# Mutating a minibinder against DpsA

The target was the protein DpsA, modelled as the chain below, which may represent one domain of it. The binding site was a largely helical surface that mixed nonpolar side chains with charged and polar ones.

Target sequence: MEPFLRGGLLTPIDDISVEAPASNEFNIFLHFVNVLEGIKTQIKNVHWASLKLPNRDKRGAHLYLDDFVEVVGDFQDTVAESATGITGISFDFNTVHGIAFNASSTAELMEYIKSKTIEFYNSLPTSAMYAGIKSETETFINNIVIYIYRFRLTE

Starting binder sequence: SAETEAEADARVVRGMVKLARNNPDFLERMYRKYAPDPDAEPPADLSDAELEALAEAQYRDLLEEIAGGGGEPDPEALRVLREFYDHVLRNQ

Computed backbone of the complex, before any changes:
């Protein structure tokens, strides 16, 4: 694309190198929405597997997992809404399928969730546009912390 | 590590203060929950000491939650909490 001059100096080529910073930022959110979708799936797997155990304490963990999947889903909605609100880019059909992982205990599950959430937090730009989602991510970290404690109560 | 529990606690509090300084929504949530008058608007010019007091109250409340109202906080929950705020302190 040829540069266009109007009343001024020729602008640097930097504008052409823009692979849309908003597009790159949307992909950060899209990736994390897919991570959270996989997390919701694996919570269900661990939840249903815990029903096979005769131990009453593991039945208590069963109830907390059911509650926690809703906490994850609510945060996922917030992440998706923030992506569109910040970038102006809408999710398309068939773009959220979940990213699979293995976790066969609440401890493994929560370690994965914690690591991915911190990774997302660290990927967010410093600007004021991201203050809201950073605050919501801290709230989700507090929920992770509380549910780690709750799961360990029922072990 | 040579770090004491008091030093680790102080680091979480510093992380919460940094997050509050950089994130008005976080500051507002913290202020409304832990300030003496929860209905008051947050002052525009909170001092470092005032923010530390709010963050200490927030941290204490969370520690009590993961300790079940007594005893020691759950060590795994505490580890995760400390890890997050270490990242807050390192994040630009």

All structures and binding outcomes described here were computed, not measured. Each trial mutated the best design so far, called the reference, and was compared with it. The binder had 92 residues, so every residue numbered above 100 belongs to the target.

The binder's helix 4 lay along the site, with Ala77, Val80 and Leu81 against target Val145, and Phe84 against Tyr121, Glu138 and Ile141. Helix 3 met Asn142, Ile146 and Tyr149, while helices 1 and 2 reached the stretch from Ala131 to Thr139.

## Trial 1: glutamate 76 to glutamine, phenylalanine 84 to alanine

Mutating glutamate 76 to glutamine and phenylalanine 84 to alanine was predicted to make binding far weaker. In helix 4, Glu76 had rested against Arg152, and Phe84 against Tyr121, Glu138 and Ile141. The variant had no reliable binding pose. Losing the ring could have left a cavity, but Glu76's charge was removed too.

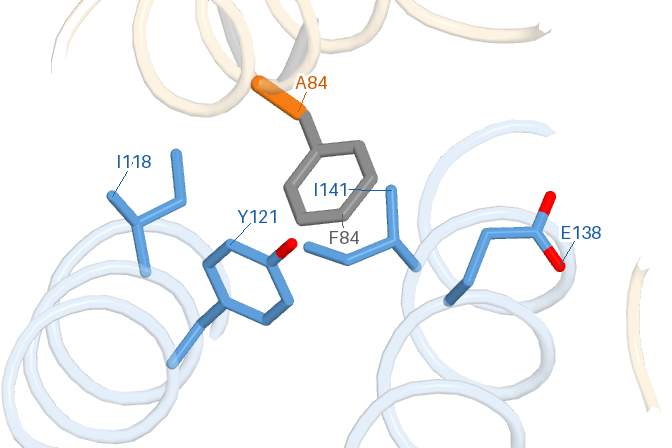
Phenylalanine 84 to alanine, overlaid on the reference pose, with the old side chain gray, the new one orange, and target Tyr121, Glu138 and Ile141 blue. Throughout, dashed lines are the polar contacts of just the one model drawn; a bond that most other predictions lack is treated as absent in the text.

## Trial 2: asparagine 23 to glutamate, phenylalanine 84 to leucine

Changing asparagine 23 to glutamate and phenylalanine 84 to leucine was expected to reduce affinity greatly. Asn23, in a loop, had touched Ala131, but the variant could not be placed with confidence. Leucine kept position 84 nonpolar without its flat ring, while glutamate added charge to the loop. Either could have been responsible.

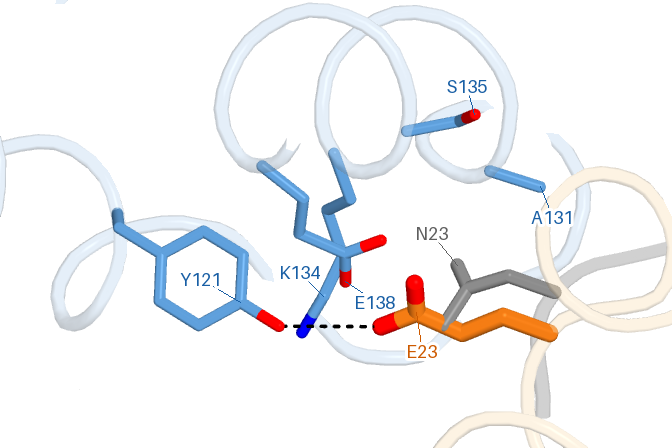
Asparagine 23 to glutamate, with target Ala131, Lys134 and Glu138.

## Trial 3: glutamate 83 to aspartate

With glutamate 83 mutated to aspartate, the binder was predicted to bind much more weakly. Glu83 in helix 4 had lain against Ile118 and formed a salt bridge with Lys114. Asp83 held no stable target contact, and the Phe26–Glu138 contact and Asn91–Asn122 hydrogen bond also disappeared. Aspartate has the same charge but is one carbon shorter, so reach appeared to matter.

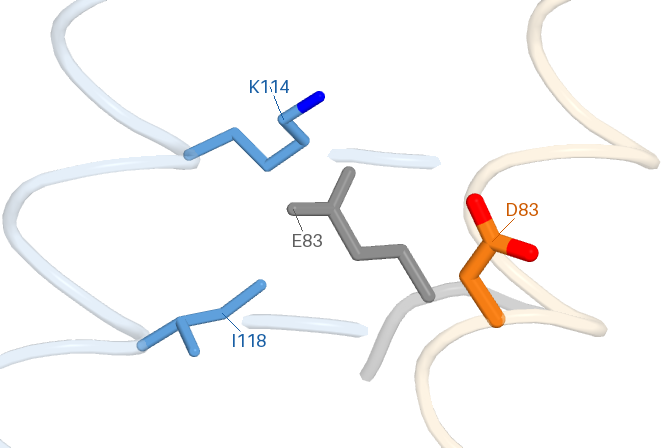
Glutamate 83 to aspartate, with target Lys114 and Ile118.

## Trial 4: alanine 77 to leucine

Mutating alanine 77 to leucine was expected to reduce affinity sharply. The methyl group of Ala77 had fitted against Val145 and Ile148, and no dependable pose emerged with leucine. A nonpolar patch can suit leucine chemically, but here the helices probably lay too close to admit it.

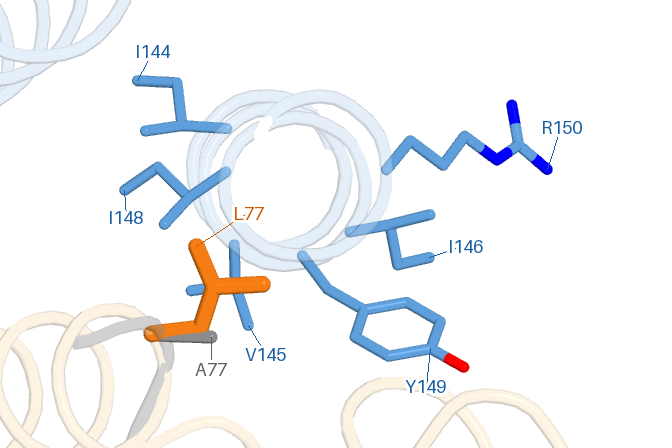
Alanine 77 to leucine, overlaid on the reference pose, with target Val145, Ile148 and Tyr149.

## Trial 5: leucine 62 to threonine

The leucine 62 to threonine variant was predicted to bind more tightly and became the reference. Leu62 in helix 3 had pressed against Asn142, whereas Thr62 only grazed Asn142 and Val145. A smaller, hydroxyl-bearing side chain may have been a better neighbor for the polar amide, although these light contacts did not establish the cause.

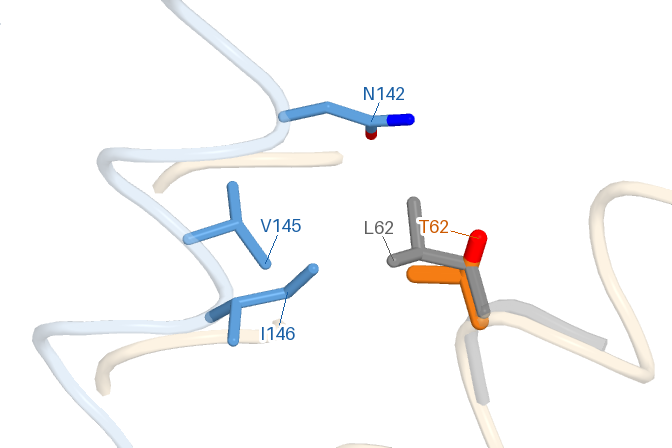
Leucine 62 to threonine, with target Asn142, Val145 and Ile146.

## Trial 6: aspartate 74 to glutamate, valine 88 to proline

Together, aspartate 74 to glutamate and valine 88 to proline were predicted to weaken binding greatly. Asp74, in the loop before helix 4, had touched Tyr149 and formed a salt bridge with Arg152, while Val88 had only brushed Tyr121. The variant's placement was uncertain. Proline may have disrupted helix 4, or the longer acid may have fitted poorly.

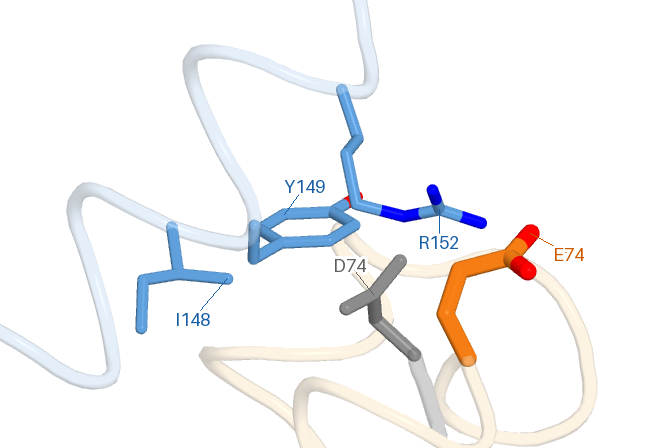
Aspartate 74 to glutamate, overlaid on the reference pose, with target Tyr149 and Arg152.

## Trial 7: glutamate 76 to glutamine, glutamate 83 to aspartate

Combining glutamate 76 to glutamine with glutamate 83 to aspartate was expected to reduce affinity by a wide margin. In this reference, Glu76 had contacted Ile148 and Arg152 near the like-charged Glu111, and Glu83 had paired with Lys114. No convincing pose remained. Asp83 had already been damaging alone, so the effect of Gln76 stayed unknown.

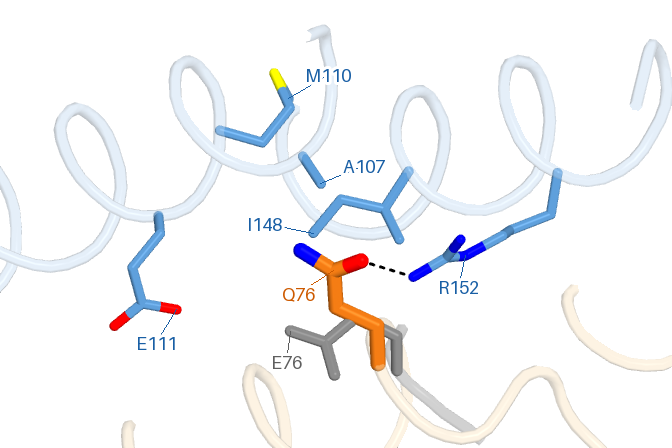
Glutamate 76 to glutamine, with target Glu111, Ile148 and Arg152.

## Trial 8: glutamate 65 to glutamine, alanine 67 to serine

Mutating glutamate 65 to glutamine and alanine 67 to serine was expected to enhance affinity, and both were carried forward. Gln65 in helix 3 kept the contact with Ile146 but gave up glutamate's salt bridge with Arg150. Loop residue 67 skimmed Tyr149 before and after. Elsewhere, Pro24 gained contact with Ala131, and Leu19 left Glu138. These changes did not clearly explain the gain, but the salt bridge was evidently dispensable.

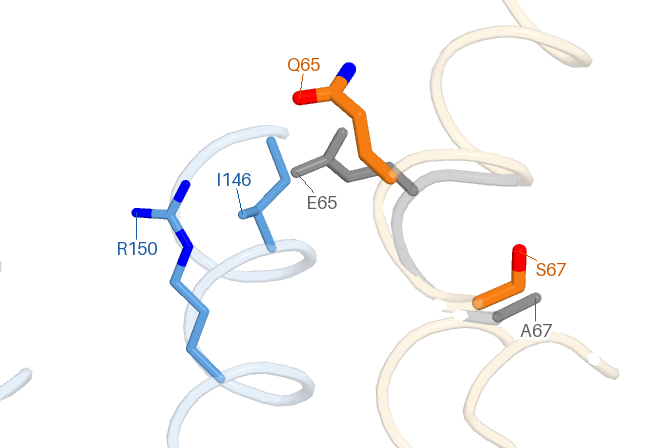
Glutamate 65 to glutamine and alanine 67 to serine, with target Ile146 and Arg150.

## Trial 9: asparagine 23 to valine, alanine 77 to valine

The variant with asparagine 23 to valine and alanine 77 to valine was predicted to bind far more weakly. Asn23 had hydrogen-bonded to the backbone of Ala131, and Ala77 had sat against Val145, Ile148 and Tyr149. The variant lacked a trustworthy pose. Valine's side chain cannot hydrogen-bond at position 23 and may have crowded position 77, as leucine seemed to, but the effects were not separated.

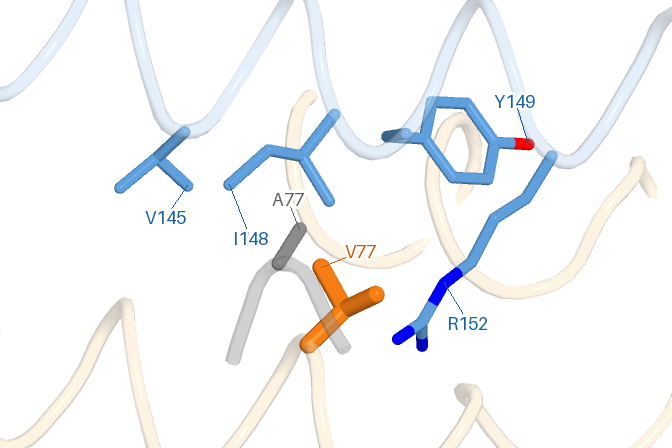
Alanine 77 to valine, with target Val145, Ile148 and Tyr149.

## Trial 10: glutamate 76 to alanine, leucine 81 to methionine

Changing glutamate 76 to alanine and leucine 81 to methionine was expected to reduce affinity. Both helix 4 positions kept their partners, Arg152 and Val145 respectively. However, the Tyr85–Glu138 hydrogen bond and Pro24–Ala131 contact were lost, while Leu19 returned to Glu138. Removing negative charge beside arginine, or introducing flexible methionine, may have loosened the fit.

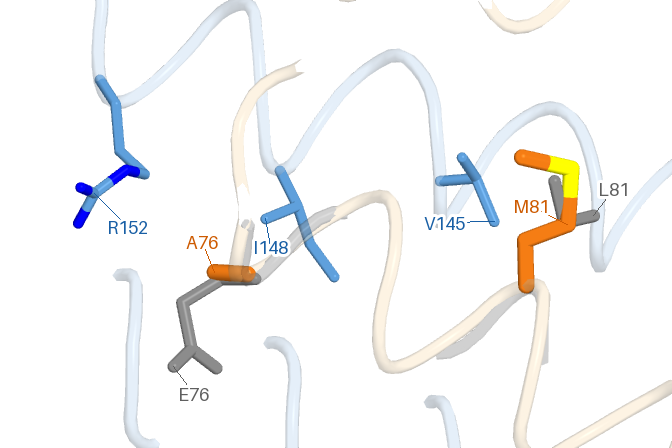
Glutamate 76 to alanine and leucine 81 to methionine, with target Val145 and Arg152.

## Trial 11: isoleucine 66 to tyrosine

Mutating isoleucine 66 to tyrosine was predicted to make binding much weaker. Ile66 in helix 3 had nestled against Val145, Ile146 and Tyr149, whereas the variant had no well-defined pose. This nonpolar patch probably suited a compact side chain better than a long ring with a polar tip.

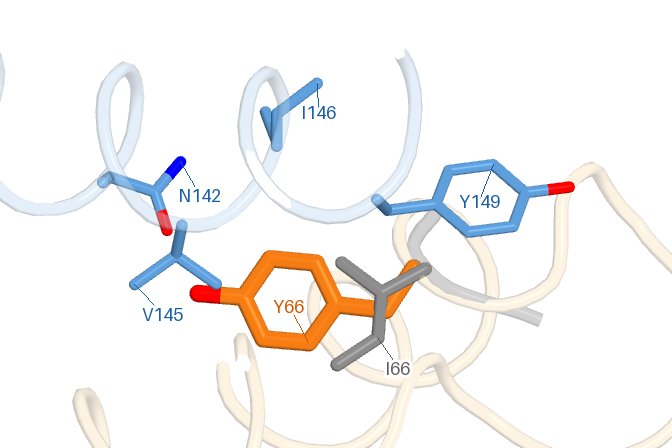
Isoleucine 66 to tyrosine, overlaid on the reference pose, with target Val145, Ile146 and Tyr149.

## Trial 12: phenylalanine 84 to leucine

On its own, phenylalanine 84 to leucine was expected to reduce affinity greatly. The ring's packing against Tyr121, Glu138 and Ile141 gave way to an unresolved binding arrangement. This isolated a mutation from trial 2 and suggested that nonpolar character was insufficient without the ring's size and flat shape.

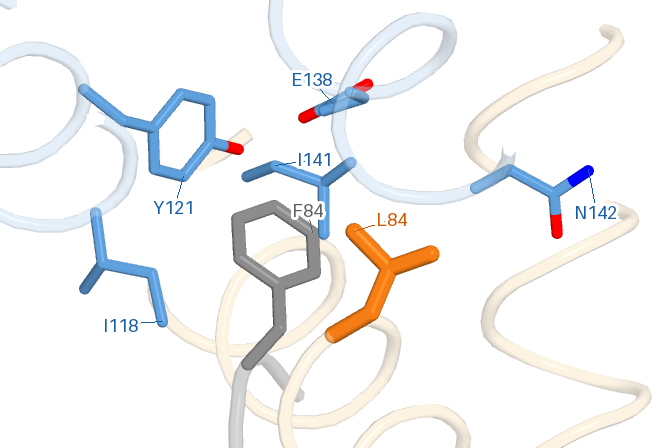
Phenylalanine 84 to leucine, with target Tyr121, Glu138 and Ile141.

## Trial 13: arginine 29 to leucine, phenylalanine 84 to glutamine

With arginine 29 changed to leucine and phenylalanine 84 to glutamine, the binder was predicted to bind far more weakly. Arg29 in helix 2 had hydrogen-bonded to Thr139 and to the side chain and backbone of Ser135, which leucine's side chain cannot do. No credible pose was found. Because the Phe84 ring was also removed, the importance of Arg29 remained uncertain.

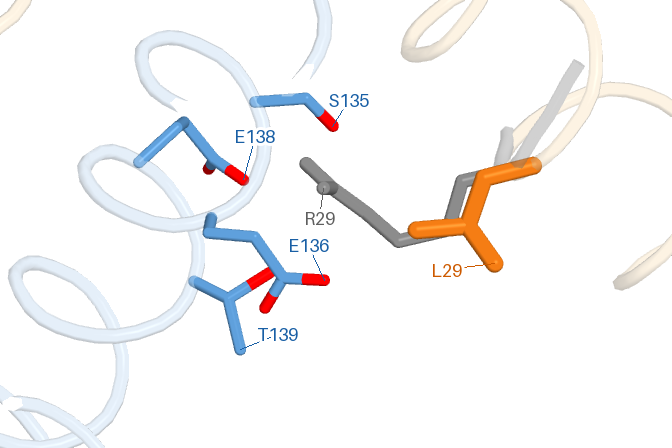
Arginine 29 to leucine, overlaid on the reference pose, with target Ser135, Glu136 and Thr139.

## Trial 14: isoleucine 66 to arginine, arginine 79 to alanine

Mutating isoleucine 66 to arginine and arginine 79 to alanine was expected to reduce affinity severely. Arg79 in helix 4 had formed a salt bridge with Glu111, despite lying near the positive Lys114. The variant could not be positioned reliably. Losing that bridge may have contributed, as may putting a long, charged residue on the nonpolar patch that Ile66 had covered.

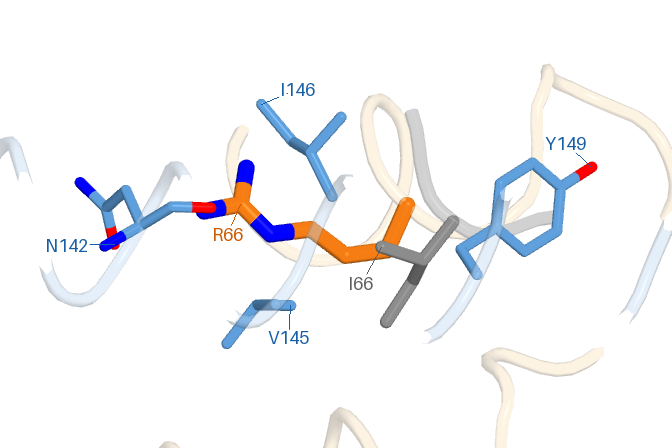
Isoleucine 66 to arginine, with target Val145, Ile146 and Tyr149.

## Trial 15: asparagine 23 to aspartate

The asparagine 23 to aspartate variant was predicted to bind more weakly. Asp23 lost the hydrogen bond to the Ala131 backbone and lay near the like-charged Glu138. Pro24 and Asp25 also left Ala131, and Asp25 lost its backbone hydrogen-bond partner, Gly132, although Leu19 regained Glu138. Since asparagine and aspartate are similar in shape, charge repulsion and the missing amide donor were the likely causes.

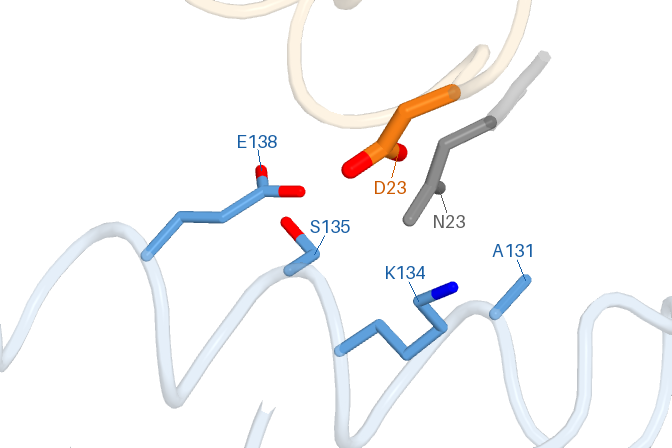
Asparagine 23 to aspartate, with target Ala131 and Glu138.

## Trial 16: arginine 29 to tyrosine, valine 80 to tyrosine

Changing arginine 29 to tyrosine and valine 80 to tyrosine was expected to reduce affinity greatly. Arg29 had bonded to Ser135 and Thr139, and Val80 in helix 4 had fitted among Lys114, Val145 and Ile148. The variant's pose was indeterminate. Crowding at position 80 and disrupted hydrogen bonding at position 29 were both plausible.

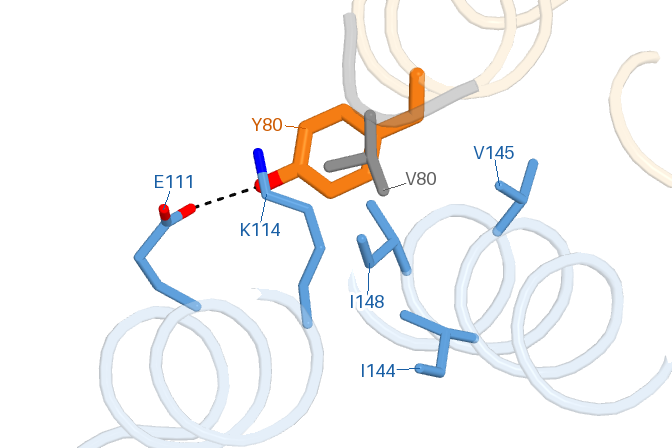
Valine 80 to tyrosine, with target Lys114, Val145 and Ile148.

## Trial 17: aspartate 25 to valine, glutamine 58 to lysine

The variant with aspartate 25 to valine and glutamine 58 to lysine was predicted to bind more tightly and became the reference. In helix 2, Val25 gave up aspartate's hydrogen bond to the Gly132 backbone but extended its packing from Ala131 and Gly132 to Ser135. In helix 3, Gln58 had scarcely reached Glu138, whereas Lys58 formed a salt bridge with it. Leu19 regained Glu138, while Pro24 left Ala131 and Arg29 lost its bond to the Ser135 backbone. Both mutations made the binder less negative near an acidic surface, which may have helped, but neither was tested alone.

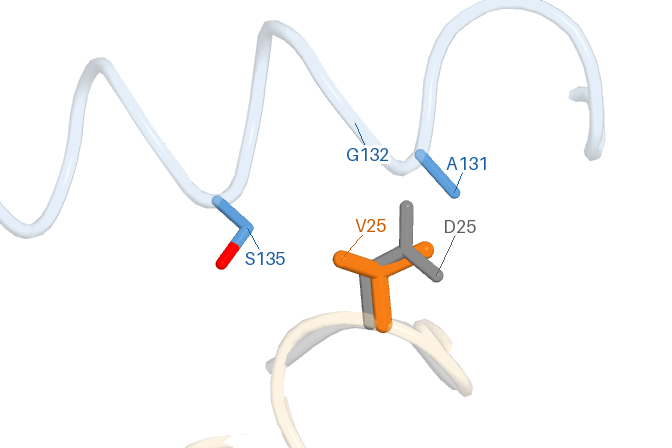
Aspartate 25 to valine, with target Ala131, Gly132 and Ser135.

## The resulting design

The best design carried Val25, Lys58, Thr62, Gln65 and Ser67. It was predicted to bind far more tightly than the starting binder, with a confidently modelled interface in which Thr62 hydrogen-bonded to Asn142.

Final sequence: SAETEAEADARVVRGMVKLARNNPVFLERMYRKYAPDPDAEPPADLSDAELEALAEAKYRDTLEQISGGGGEPDPEALRVLREFYDHVLRNQ

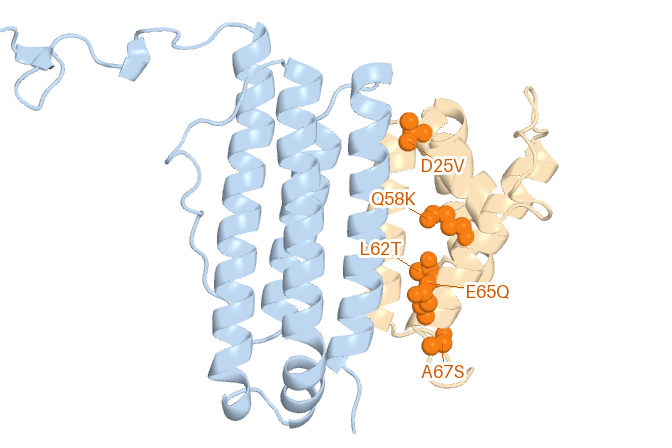
The final complex, with the target pale blue, the binder pale orange, and the side chains that differ from the start as orange spheres.

## What DpsA wants from a binder

The predictions favored a closely fitted core. Single mutations supported an aromatic ring at binder position 84 against Tyr121 and Ile141, a very small residue at 77 against Val145 and Ile148, and a compact nonpolar residue at 66 against Val145, Ile146 and Tyr149. They also favored glutamate at 83, long enough to reach Lys114, a neutral amide at 23 beside Ala131, and threonine over leucine at 62 beside Asn142.

Paired mutations gave less certain support for Val25 against Ala131 and Gly132, Lys58 opposite Glu138, and Gln65 with Ser67. Arg29, Asp74, Glu76, Arg79, Val80 and Leu81 were retained, though none was tested individually.

The predicted gains came from helices 2 and 3 and an adjoining loop, while every trial that altered helix 4 lowered predicted affinity. The models argued against adding bulk at 66 or 77, removing the ring at 84, shortening the acid at 83, or placing negative charge at 23 near Glu138.